Nanobody design against a glycoside hydrolase family 16 protein

Target, a glycoside hydrolase family 16 protein from the Terrabacteria group: MPLGDIPGWHQVFTEDFETAVPVGSFPGTVYASRWGVYPDGRHDTSGHGTYYPSRVLSVSHGVLNMYLHTEIINGAAVHMVSAPVAHLPALEGQPYGRYSVRFRADPVAGYKTAWLLWPDSGLWPAEGEIDFPEGNLNGSIYAFMHYANPAGGQAAFRTGATYAGWHIATIDWQPGKVTFVLDGQLVGVSTTQVPANPMNYVLQTETQLSGGSPSNAAAGNVQVDWVVVYSRA

Starting nanobody, numbered sequentially along the chain: QVQLQESGGGLVQAGGSLRLSCAASGSTIDKYIMGWYRQAPGKQRELVAVIIGDITKYADSVKGRFTISRDNAKNTVYLQMDSLRPEDTAVYYCNARDVDYPKDAYWGQGTQVTVSS

All structures and binding effects here were computed rather than measured.

Mutant 1. K57E replaced a CDR2 lysine that only grazed target Ala90, Leu91 and Glu92. Swapped into the starting design, it impaired predicted binding and was dropped. Glu57 packed on target Leu91 and hydrogen-bonded to its backbone, but binder Tyr37 lost contact with target Ser121. A negative charge near the target's Glu92 may have been unfavorable.

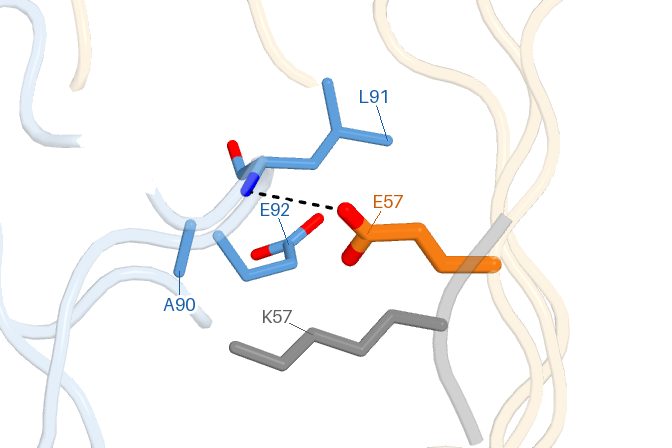
K57E beside target Ala90, Leu91 and Glu92, with the old side chain gray, the new one orange and target residues blue. Only one of the repeated predictions is pictured each time, with dashes for its possible hydrogen bonds; a bond that most other predictions lack is treated as absent in the text.

Mutant 2. Y101R replaced a CDR3 tyrosine that lay against target Tyr38, Pro39 and Arg42. This mutant's predicted grip was far looser than that of the starting design, which was retained. No reliable binding pose emerged. Arginine probably could not reproduce the ring's packing, and it would bring positive charge toward the target's Arg42.

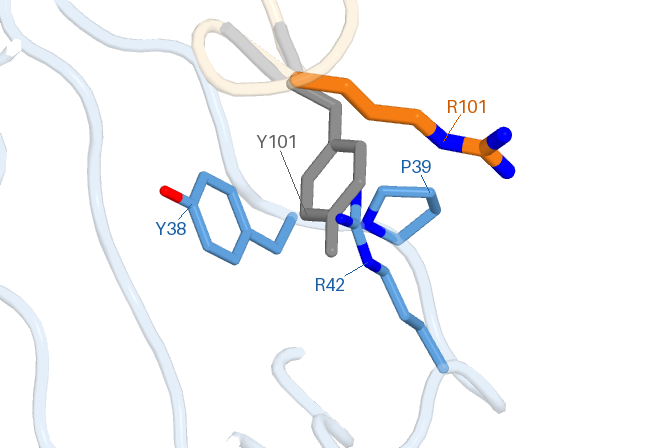
Y101R with target Tyr38, Pro39 and Arg42.

Mutant 3. D100E lengthened a CDR3 aspartate that hydrogen-bonded to target His87. When it was introduced, the modelled complex was weaker, so Asp100 stayed. Glu100 instead touched target Gly36 and bonded to the backbone of Val37. The charge was unchanged, which suggested that the shorter side chain had the better reach for the histidine.

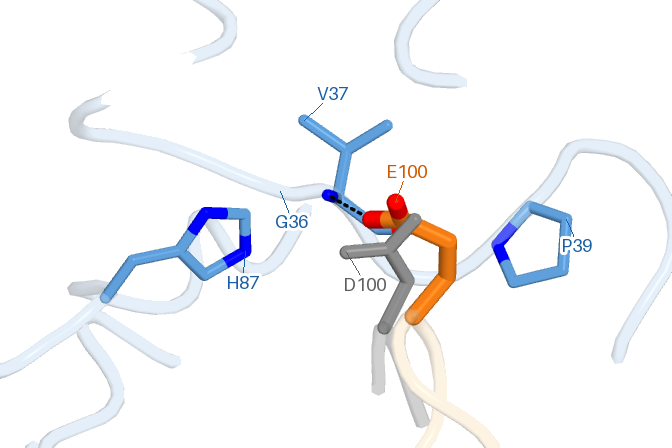
D100E among target Gly36, Val37, Pro39 and His87.

Mutant 4. V50S and D100Y were made together, replacing a CDR2 valine that rested on target Leu91 and the aspartate bonded to target His87. The predicted outcome was a steep decline in binding, and both were discarded. The complex could not be modelled with confidence. Lost nonpolar packing at position 50 or a bulky ring at position 100 could have been responsible.

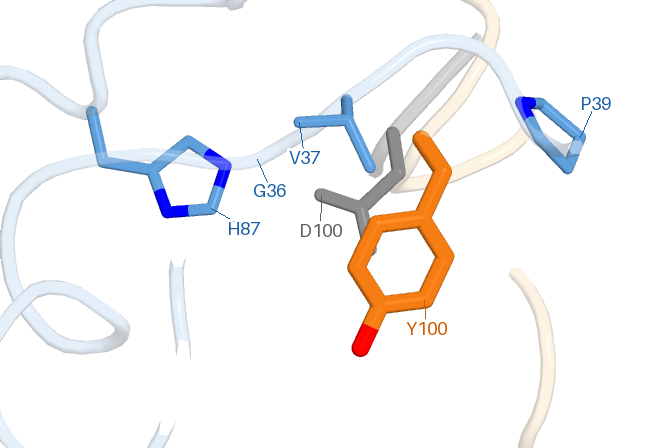
D100Y with target Gly36, Val37, Pro39 and His87.

Mutant 5. R97S shortened a CDR3 arginine that packed on target Glu92 and Asp120, formed a salt bridge and a backbone hydrogen bond with Asp120, and bonded to Asn200. Predicted affinity improved over the starting design, making this the best design so far. Ser97 kept the packing and backbone bond to Asp120. Binder Val50, Ile52 and Ile55 left target Leu91, while binder Leu47, Ile52 and Lys57 gained contacts with target Pro198, Glu92 and Gly93, respectively. Removing bulk apparently allowed a fit worth more than the salt bridge.

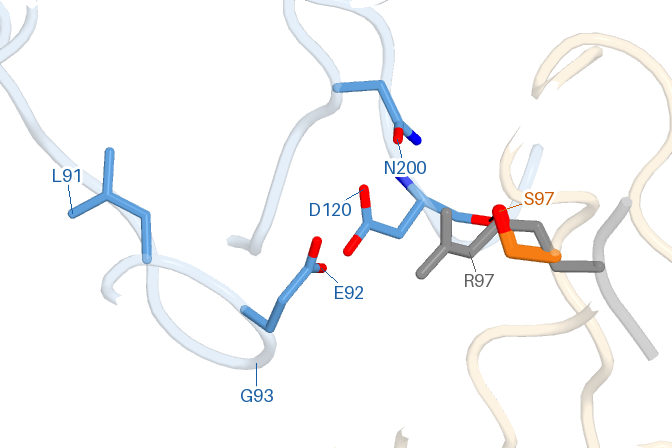
R97S among target Leu91, Glu92, Gly93, Asp120 and Asn200.

Mutant 6. V99R replaced a CDR3 valine that now only brushed target Val85 and His87. Added to the best design so far, it boosted predicted binding and was carried forward. Arg99 lay against target His87 and formed a salt bridge with Glu92. Its length and positive charge probably let it engage an acid that valine could not reach.

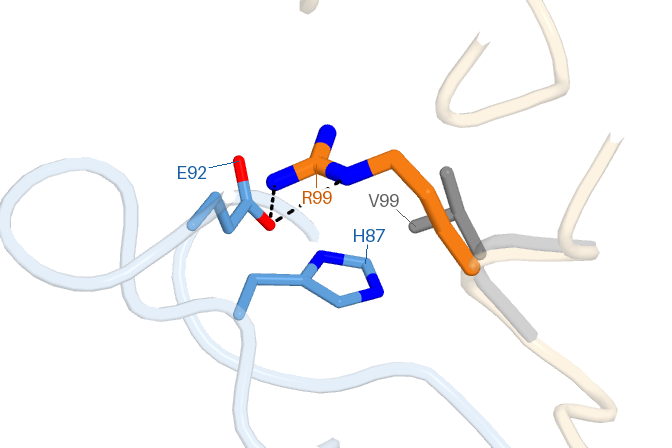
V99R beside target His87 and Glu92.

Mutant 7. I33Q and P102D changed a CDR1 isoleucine touching target Glu92 and a CDR3 proline that packed on target Tyr38, Val85 and Asn200, with its backbone bonded to Trp118. The mutant's computed grip was much looser than before, and neither substitution was kept. Gln33 hydrogen-bonded to target Asp120, and Asp102 to Tyr38 and Asn200. However, the pose shifted, binder Lys57 lost its bond to target Gln94, and binder Ser97 stopped packing on Asp120. The new polar bonds seemed a poor exchange for the original fit, though neither substitution could be blamed alone.

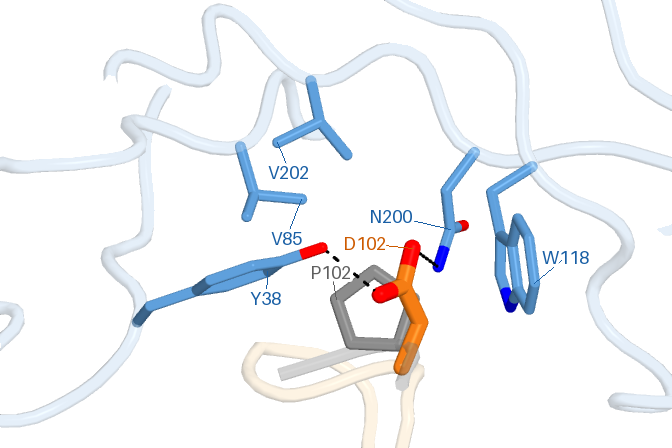
P102D among target Tyr38, Val85, Trp118, Asn200 and Val202.

Mutant 8. I52L and A105T altered a CDR2 isoleucine resting on target Glu92 and a CDR3 alanine at the fringe of target Asp120, Ser121 and Gly122. With both introduced, the modelled complex was about as tight as before, and the best design so far stood. Leu52 still touched Glu92, while Thr105 packed on Ser121 and Gly122 and bonded to the Ser121 backbone. Binder Arg99 lost its salt bridge, which may have offset those gains.

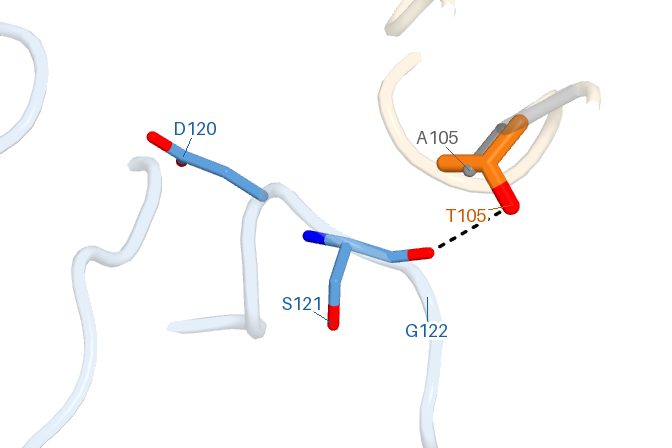
A105T beside target Asp120, Ser121 and Gly122.

Mutant 9. S97A and P102R replaced the serine bonded to the backbone of target Asp120 and the proline seated on target Tyr38, Val85 and Asn200. The outcome was a decline in predicted binding, so both were dropped. Ala97, lacking a hydroxyl, scarcely reached Asp120. Arg102 formed salt bridges with target Glu92 and Asp120 but left Tyr38 and Val85, and binder Tyr101 came off target Pro39. The added charge pairing apparently failed to repay the lost hydrogen bond and packing.

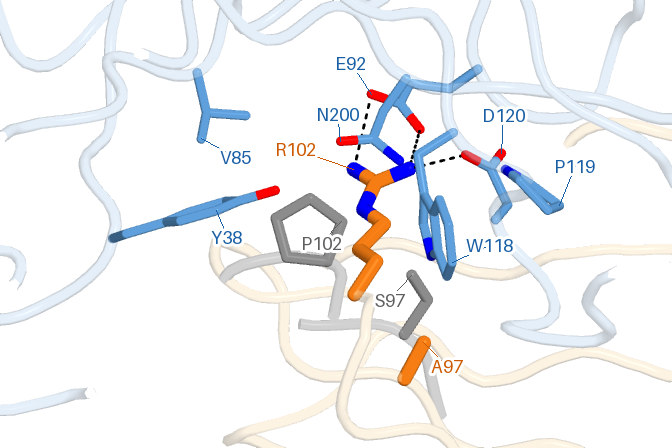
P102R and S97A among target Tyr38, Val85, Glu92, Trp118, Pro119, Asp120 and Asn200.

Mutant 10. I52V trimmed the isoleucine on target Glu92, and R99E reversed the charge of the arginine that touched target His87 and paired with Glu92. Predicted affinity fell sharply against the best design so far, which remained in place. Val52 kept its contact, but Glu99 sat close to the like-charged Glu92, and binder Ser97 lost its packing on target Asp120. Repulsion was the likeliest cause, although R99E was not tried alone.

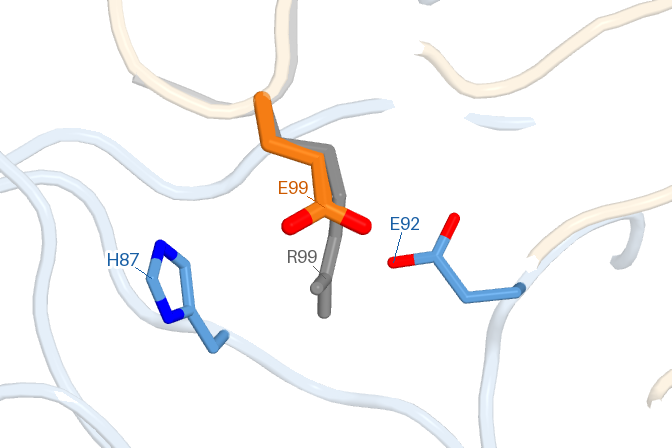
R99E beside target His87 and Glu92.

Mutant 11. I55G removed a CDR2 side chain that touched target Pro89, and A105T again replaced the alanine bordering target Asp120, Ser121 and Gly122. Swapped into the best design so far, the pair left predicted binding essentially unaltered and was not adopted. Gly55 made no lasting contact, while Thr105 repeated its packing and backbone bond. Either both changes mattered little or they cancelled out.

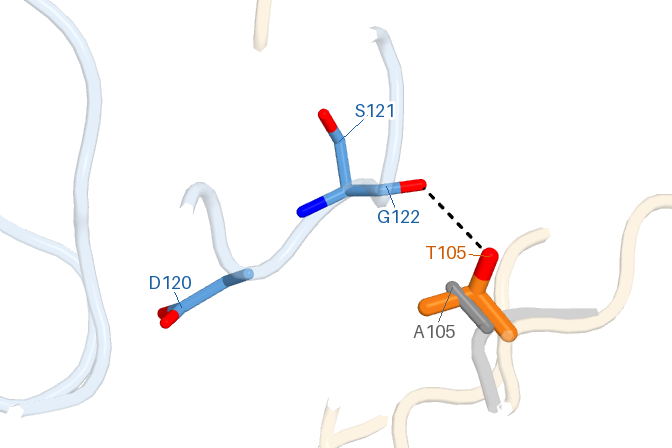
A105T with target Asp120, Ser121 and Gly122.

Mutant 12. Y101F removed the hydroxyl from the tyrosine lying against target Tyr38, Pro39 and Arg42. The mutant's predicted grip was looser than before, so Tyr101 stayed. Phe101 packed on the same residues, leaving the loss unexplained by contacts. The hydroxyl may have suited the partly polar surroundings.

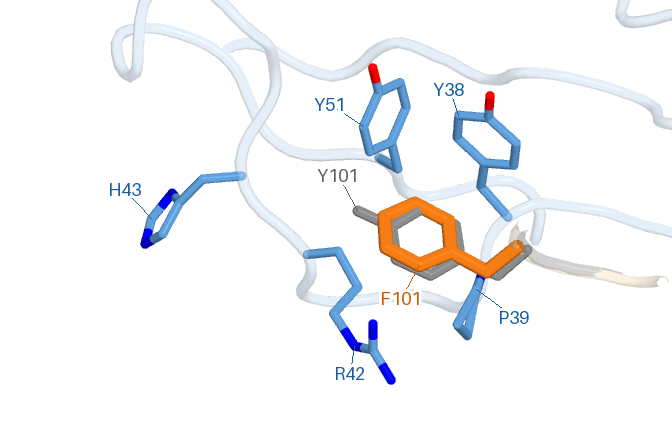
Y101F among target Tyr38, Pro39, Arg42, His43 and Tyr51.

Mutant 13. I52V and D104E shortened the isoleucine on target Glu92 and lengthened a CDR3 aspartate that formed a salt bridge with target Arg42. When they were introduced, the modelled complex was tighter, and this became the best design so far. Val52 still packed on Glu92, whereas Glu104 hardly met Arg42. These contacts did not explain the gain, and neither substitution could be credited separately.

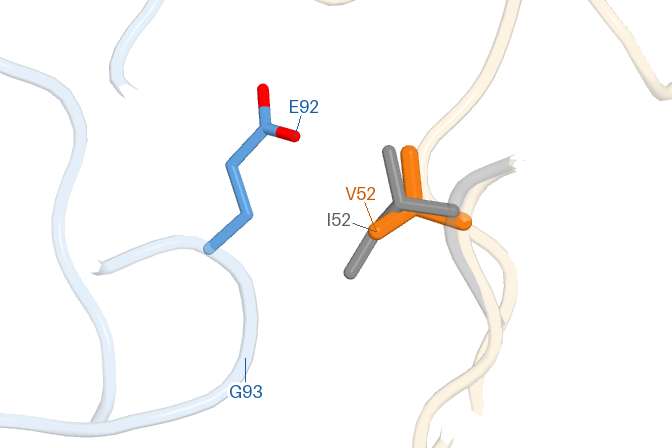
I52V beside target Glu92 and Gly93.

Mutant 14. S97R restored the original arginine in place of the serine that packed on target Asp120 and bonded to its backbone. The predicted outcome was a decline in binding, and Ser97 was retained. Arg97 formed salt bridges with target Glu92 and Asp120, and binder Leu47 reached target Gly93. However, binder Ile33, Gln44 and Leu47 lost their respective contacts with target Glu92, Pro150 and Pro198. As mutant 5 had suggested, bulk here seemed to compromise the wider fit.

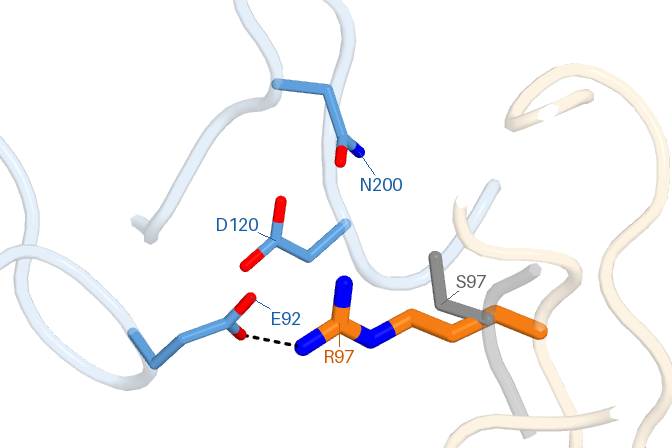
S97R among target Glu92, Asp120 and Asn200.

The best design overall was mutant 13, carrying I52V, R97S, V99R and D104E. It was predicted to bind far better than the starting nanobody, with a confidently modelled interface.

Final sequence: QVQLQESGGGLVQAGGSLRLSCAASGSTIDKYIMGWYRQAPGKQRELVAVIVGDITKYADSVKGRFTISRDNAKNTVYLQMDSLRPEDTAVYYCNASDRDYPKEAYWGQGTQVTVSS

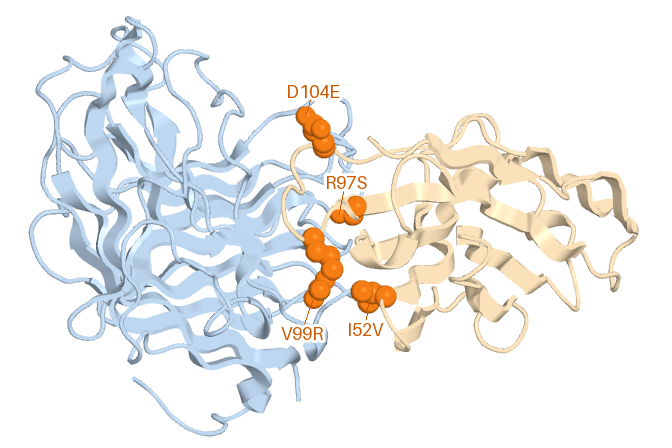
The final complex, with the target pale blue, the binder pale orange and side chains that differ from the start shown as orange spheres.

The predictions favored an interface centered on CDR3: a small serine at 97 bonding to the backbone of target Asp120, a positive arginine at 99 facing Glu92, and a short aspartate at 100 for His87. They favored tyrosine at 101 against target Tyr38, Pro39 and Arg42, and proline at 102 against Tyr38, Val85 and Asn200, although proline was only replaced alongside other substitutions.

Around this core, binder Ile33 and Val52 packed on target Glu92, and binder Lys57 bonded to Gln94 and the Glu92 backbone. Binder Lys103 paired with target Glu206 and bonded to Thr45 and Tyr51, while framework Tyr37, Arg45 and Trp107 covered target Ser121 and Leu123. Of these supporting residues, Lys103 and the framework positions were never varied.

The predictions argued against acids at binder positions 57 and 99, arginine at 97, longer side chains at 100, and arginine or phenylalanine at 101. They also gave no support to adding salt bridges at the expense of the surrounding packing.